Side-chain recognition between a minibinder and an Amycolatopsis anti-sigma factor

The target is an anti-sigma factor from Amycolatopsis, or possibly one domain of it: MVELRLPADRDLLFLARMVAEGLAGTGGFSLDELADLRLAVEEAVSVIALRADDGAEVECVFRRNSRITVTMATSSSAMLPPGPDEVGWHILRALTDSVATWTEPGPDPHGWRLCLEFTKEPRTGGP

The starting design is a minibinder of 65 residues: MKSKLEQIQELREVFQENLREIEANGGKVELSASDGTPRRFDDAHDAFKFNAAEFAARVNRVLAQ

This is the structural model for those sequences.
Amino acid sequence: MVELRLPADRDLLFLARMVAEGLAGTGGFSLDELADLRLAVEEAVSVIALRADDGAEVECVFRRNSRITVTMATSSSAMLPPGPDEVGWHILRALTDSVATWTEPGPDPHGWRLCLEFTKEPRTGGP
Amino acid sequence: MKSKLEQIQELREVFQENLREIEANGGKVELSASDGTPRRFDDAHDAFKFNAAEFAARVNRVLAQ
């Protein structure tokens, strides 16, 4: 498990992609799957950061077993997660094996924790 | 004296160089831990995991300053 905490700053969001790429180096992913993973992380962090409250951080958690799981969370004033018909969601579903968004009570009694999680499985077998 | 962005750029460069070394040597590499001590690896899986974890930990520390 690898944890990364970023400000919701456009110039720093690429760091999440770098961690995911580093973990994908453990093997099993084709070059096309790695490219999809990069795009999925960039899209996911953009979706999350767009909804972050001013000054909020994006917390990223990366897990690698046979698959990679990326979970992102931020403080948000929005109680409802992004809807399934939004373009960013369609892109994520096309690039990943699963994607979900939800909200949780935040540490502040008046705030929300907006969450997004996706998984990417390496394909096994021949070329 | 270095800005946070300059520190991040240095960490990025080390991270990427380590990726290249792990790939080139099949995981038989020596990488620096955050405390400056060398760590030796014989397995690419372990070396990649260490590199990603150390990168994230160092980034987190820089950004928390």

All structures and binding effects described here are computed estimates that would need confirmation by experiment.

The starting design lays two helices against the target. From the first, I8, R12, F15 and Q16 meet a target helix that presents F14, L15, M18 and G22. The second spans a wider surface. At one end, H45 and F48 lie against target T26; in the middle, A52 and F55 rest on the target helix; and at the other end, A56, V59, N60 and L63 follow the target strand that runs through E3, L4, R5 and L6. Each design below is made from the baseline, meaning the best design so far, and is compared with it.

1. Following N60Y, predicted binding to the target is greatly reduced. In the baseline, binder N60 hydrogen-bonds to the backbone of target E3 and R5 while resting against target L4. The tyrosine variant cannot be placed reliably on the target. A large ring probably cannot reproduce the close approach of a short amide to the strand, and N60 is retained.

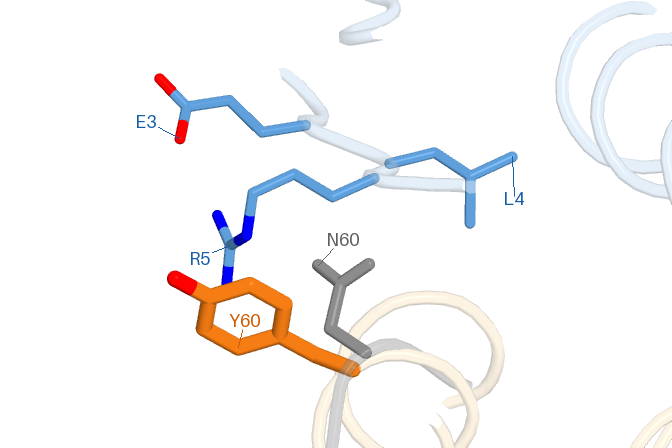
N60Y is laid onto the earlier design's pose, with the old side chain in gray, the new one in orange and target E3, L4 and R5 in blue. These views use one predicted model apiece and draw its polar contacts as dashes; the text goes by what most predictions agree on, which may be fewer bonds.

2. The sequence containing F48Y is predicted to bind the target more tightly. On the binder's second helix, F48 lies against target G25 and T26, whereas tyrosine keeps only the contact with G25. The added hydroxyl may suit a partly exposed edge of the interface, although the contacts do not explain the gain. This design becomes the baseline.

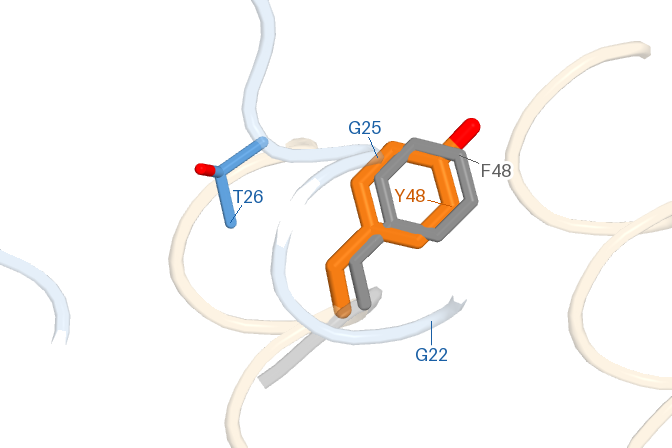
F48Y is shown with target G22, G25 and T26.

3. For L19V, the computed interface is far worse than that of the baseline. Binder L19 reaches from the first helix to target G22, and the shorter valine makes no lasting contact. Glycine leaves an open patch on a helix, which leucine seems long enough to cover; valine is also less favorable in helices. New contacts from binder A52, V59 and L63 do not compensate, and L19 stays.

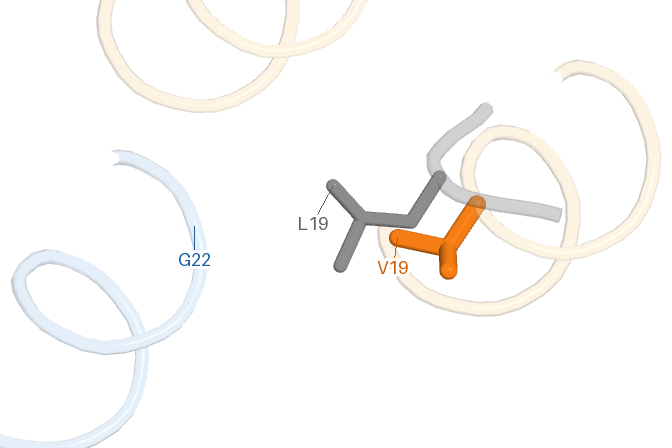
L19V is shown with target G22.

4. Owing to N60L, the modelled complex weakens sharply, and no dependable binding arrangement emerges. Leucine is close to asparagine in size, but its side chain cannot hydrogen-bond to the backbone of target E3 and R5. Together with the tyrosine result, this suggests that the position needs a suitably placed polar group as well as a good fit. The mutation is set aside.

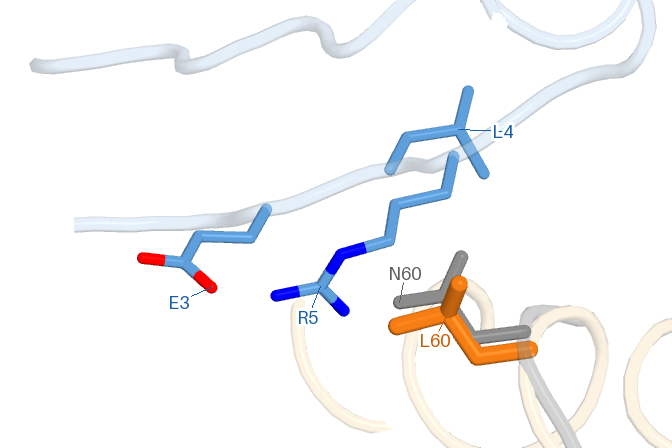
N60L is laid onto the earlier design's pose beside target E3, L4 and R5.

5. Following H45E/Y48A, predicted binding is enhanced. Binder H45 has no steady partner in the baseline, whereas glutamate brushes target T26, R64 and N65, bringing a negative charge near the arginine. At binder position 48, alanine sits against target T26 in place of the tyrosine's contact with G25. Elsewhere, binder R12 gains target L15 and binder F55 loses target M18. Charge complementarity and a closer fit at the target loop could both contribute, but their effects cannot be separated. Both mutations enter the baseline.

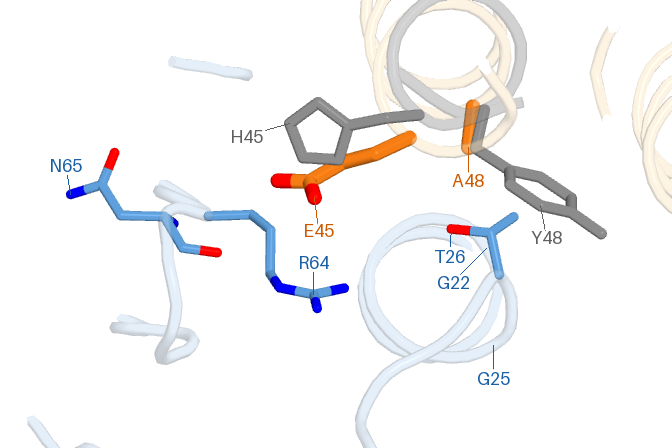
H45E/Y48A is shown with target G22, G25, T26, R64 and N65.

6. The sequence containing F55Y is expected to bind far more loosely. Either ring, projecting from the binder's second helix, lies against target L15 and V19, and the only contact lost is between binder R12 and target L15. A plausible cost is the placement of a hydroxyl among nonpolar side chains, where it would give up water without finding a new hydrogen-bond partner. F55 is kept.

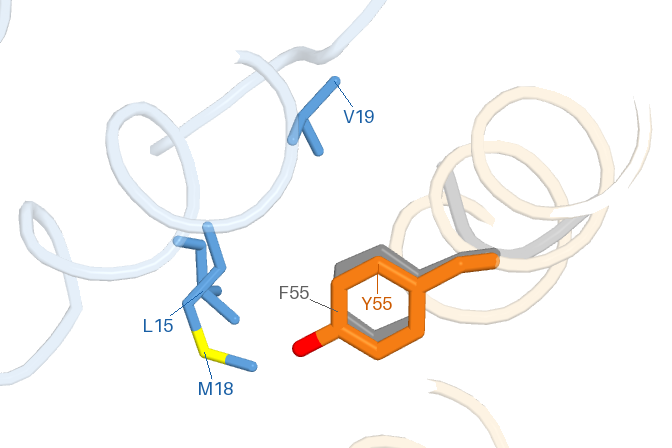
F55Y is shown with target L15, M18 and V19.

7. For A48L/A52G, the predicted interface is much poorer than that of the baseline. The two binder alanines contact target T26 and L23, respectively, and the variant has no well-defined position on the target. Leucine may crowd the loop, while glycine removes a packing methyl group and can loosen a helix. Since position 48 has already accommodated aromatic rings, bulk alone is an incomplete explanation. Neither mutation is carried forward.

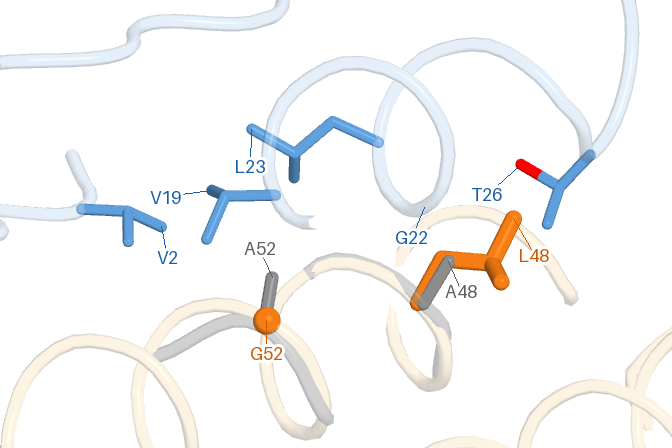
A48L/A52G is laid onto the earlier design's pose near target V2, V19, G22, L23 and T26.

8. With L5Y, the modelled complex remains about as strong as before. Binder L5, early in the first helix, only grazes L12 in a target loop, and tyrosine forms no persistent contact. The position appears to lie at the margin of the site, where there is little to lose. The baseline keeps leucine.

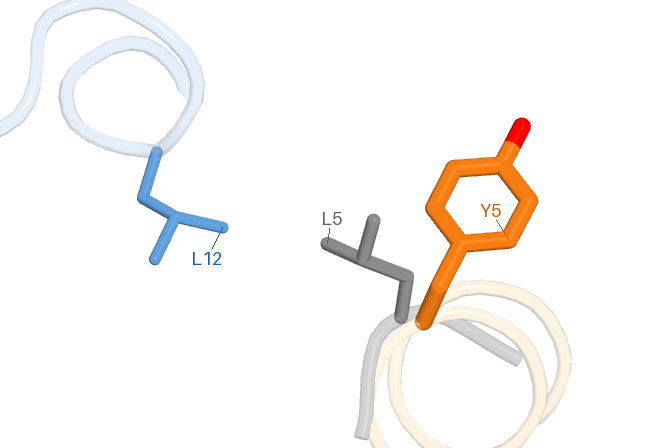
L5Y is shown with target L12.

9. Following I8M, predicted binding is reduced. Binder I8, one turn farther along the first helix, sits firmly against target L15, whereas methionine makes only glancing contact. Binder R12 also loses its contact with that leucine. Both isoleucine and methionine are hydrophobic, so the difference probably lies in shape, with the branched side chain fitting better than the flexible one. I8 is retained.

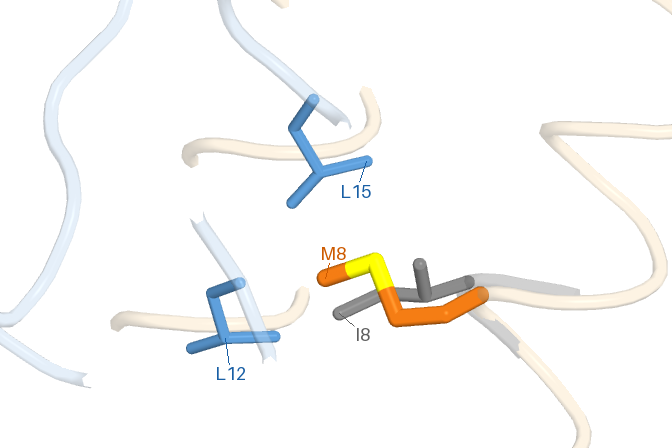
I8M is shown with target L12 and L15.

10. The sequence containing F15S is predicted to bind more loosely. On the binder's first helix, F15 covers target M18, a favorable pairing of an aromatic ring with a sulfur-containing side chain. Serine finds no steady partner, and the contacts of binder Q16 with target M18 and binder R12 with target L15 also disappear. Binder F55 picks up target M18, but apparently cannot replace the lost nonpolar surface. F15 stays.

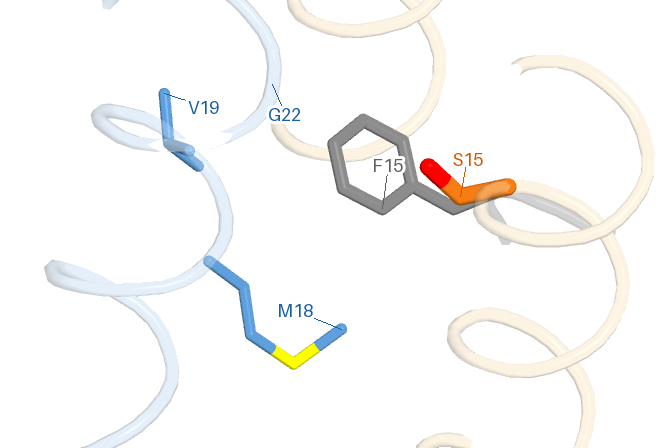
F15S is shown with target M18, V19 and G22.

11. For K28R/K49R, the computed interface is about equal to that of the baseline. Binder position 28 lies in a loop and does not engage the target with either side chain. At position 49 on the second helix, arginine preserves the lysine's packing against target L23 and its hydrogen bond to the backbone of target R64, though it no longer packs against R64. Unchanged charges and similar contacts fit the neutral result, and neither mutation is adopted here.

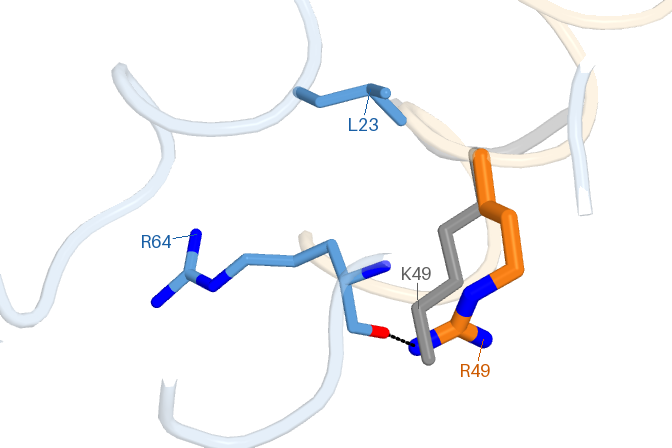
K49R is shown with target L23 and R64.

12. Owing to R12L/V59F, the complex is predicted to weaken greatly. In the baseline, binder R12 lies across target F14, L15 and M18, and binder V59 meets target L4. The variant yields no trustworthy arrangement from which to read new contacts. Phenylalanine could be too large for the space beside the strand, but this design alone cannot assign the loss to either mutation. The baseline is unchanged.

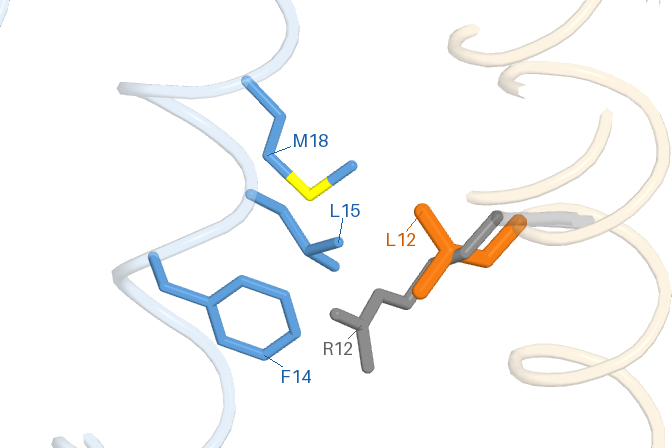
R12L is shown with target F14, L15 and M18.

13. Following F15V/A53Y, predicted binding is strongly reduced. Valine at binder position 15 scarcely reaches target M18, and tyrosine at 53 only skims target M1 and V2, much as alanine skimmed V2. Binder A56 loses target L4 and binder R12 loses target L15, although binder F55 gains target M18. Removing bulk from one helix while adding it to the other may disturb how the pair sits. Both mutations are set aside.

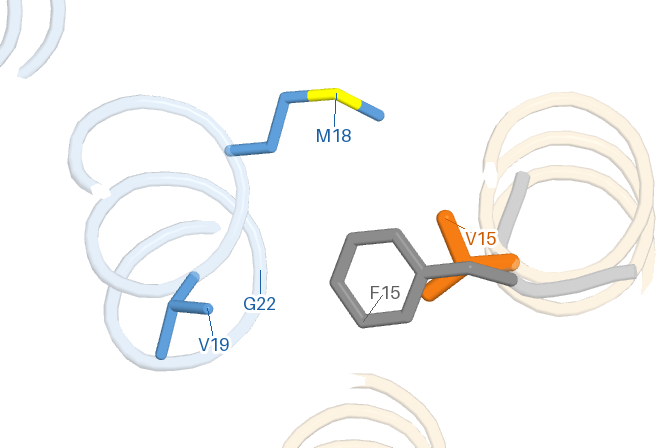
F15V is shown with target M18, V19 and G22.

14. The sequence containing K49A is expected to bind with essentially unchanged tightness. Alanine gives up the lysine's packing and backbone hydrogen bond at target R64, and only lightly touches target V2 and L23. Meanwhile, binder L63 gains target L12. The hydrogen bond from position 49 thus seems dispensable, perhaps because immobilizing a long side chain offsets its benefit. The baseline keeps K49.

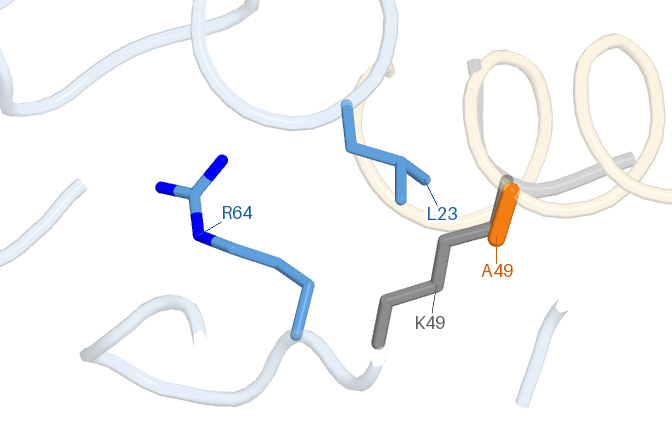
K49A is shown with target L23 and R64.

15. For N60E, the modelled interface is far worse than that of the baseline. Glutamate still lies against target L4 and R5, keeps the hydrogen bond to the R5 backbone and adds a salt bridge to that arginine. However, the bond to the backbone of target E3 is lost, as are the contacts of binder L63 with target L6 and binder R12 with target L15. Asparagine's compact amide can both donate and accept hydrogen bonds, in a geometry that glutamate, leucine and tyrosine probably all fail to match. N60 stays.

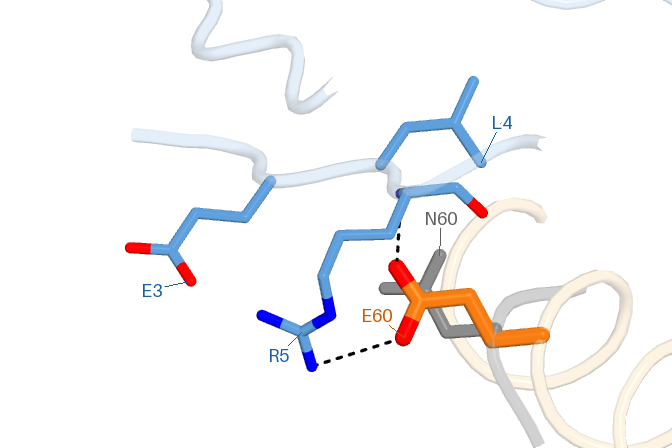
N60E is shown with target E3, L4 and R5.

16. Owing to R12L/K49R, the modelled complex strengthens. Leucine at binder position 12 meets target F14, L15 and M18 as arginine did, but brings no charge to this hydrophobic patch. Binder R49 keeps the contact with target L23 and the bond to the backbone of target R64. Binder I8 and L63 both gain target L12, while binder F55 loses target L15. The neutral result of K28R/K49R hints that the leucine matters more, although neither mutation is tested alone. The result also makes V59F the likelier source of the loss in design 12. Both R12L and K49R enter the baseline.

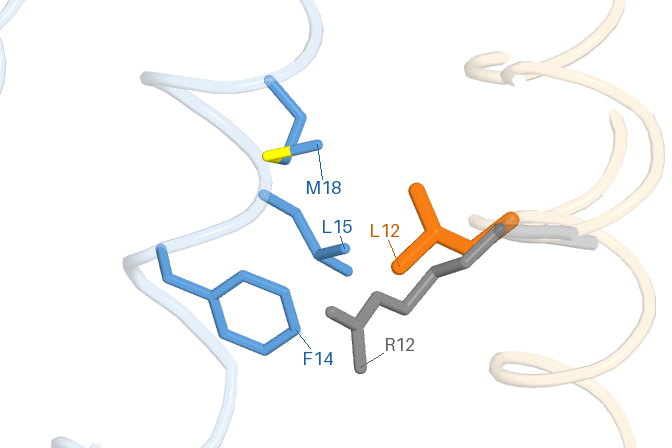
R12L is shown with target F14, L15 and M18.

17. Following R49E/A53E, predicted binding is essentially unaltered. Binder E49 stays against target L23, but its backbone hydrogen bond is to target M1 instead of R64. Binder E53 also bonds to the M1 backbone and lies against target M1 and V2, where alanine only grazed V2, and binder A44 gains target T26. The added contacts bring no net benefit, possibly because the carboxylates must shed water to make them. The pair is not adopted.

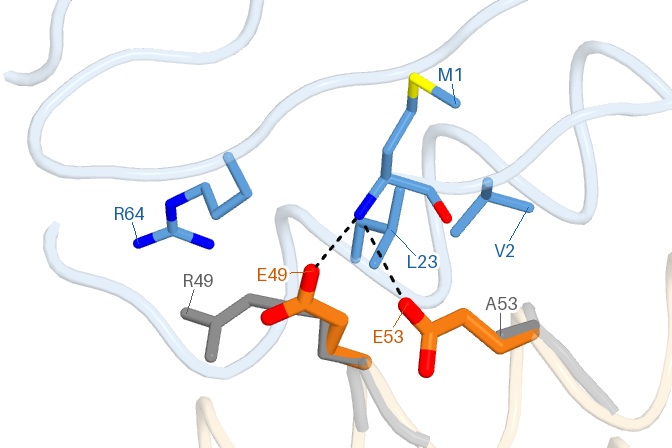
R49E/A53E is shown with target M1, V2, L23 and R64.

18. The sequence containing A56D is predicted to bind far more loosely. Binder A56 sets its methyl group against target L4, and the aspartate variant cannot be positioned with confidence. A larger, charged side chain is probably hard to accommodate where the helix lies so close to a hydrophobic part of the strand. A56 is retained.

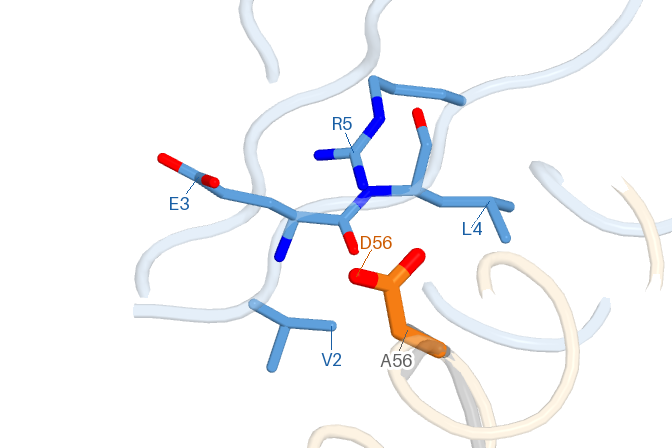
A56D is laid onto the earlier design's pose beside target V2, E3, L4 and R5.

The best of the series is design 16, which differs from the start by R12L/H45E/F48A/K49R. Its interface is modelled with confidence, and its predicted binding is far better than that of the starting design. Its sequence is: MKSKLEQIQELLEVFQENLREIEANGGKVELSASDGTPRRFDDAEDAARFNAAEFAARVNRVLAQ

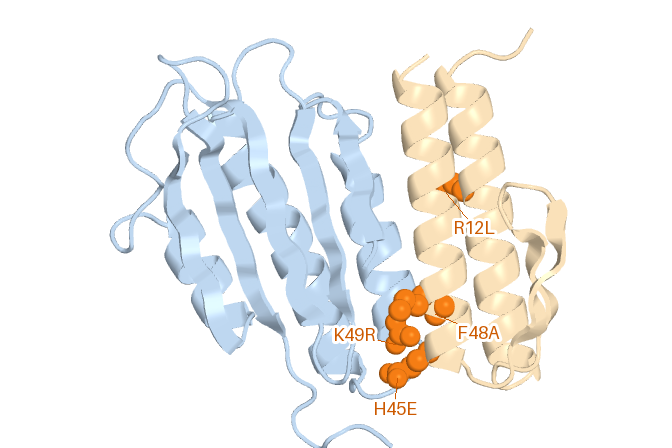
The whole final complex is shown with the target in pale blue, the binder in pale orange and the side chains that differ from the start as orange spheres.

Along the target strand, the predictions favor a close fit anchored by asparagine at binder position 60, which hydrogen-bonds to the backbone of target E3 and R5. Around it they favor nonpolar side chains of modest size, with binder A56 and V59 against target L4 and binder L63 against target L6 and L12. Along the target helix, they favor a continuous hydrophobic face on the binder: branched I8, aromatic F15 and F55, a leucine at 19 long enough to reach target G22, and leucine at 12, as tested together with R49. Near target T26 and R64, the preferred binder combination is a small A48 with an acidic E45, which forms a salt bridge to R64 in the final model. Binder positions 5, 28 and 49 appear tolerant of the changes tried.

The predictions disfavor replacing the amide at binder position 60, even in exchange for a salt bridge. They also disfavor a charge at 56, a hydroxyl on the ring at 55, methionine at 8 and shorter side chains at 15 or 19. A52G, A53Y and V59F call for caution, although each appears only alongside another mutation. Overall, the modelled target rewards well-fitted nonpolar surfaces and precise hydrogen bonding to its strand more than additional contacts at the rim.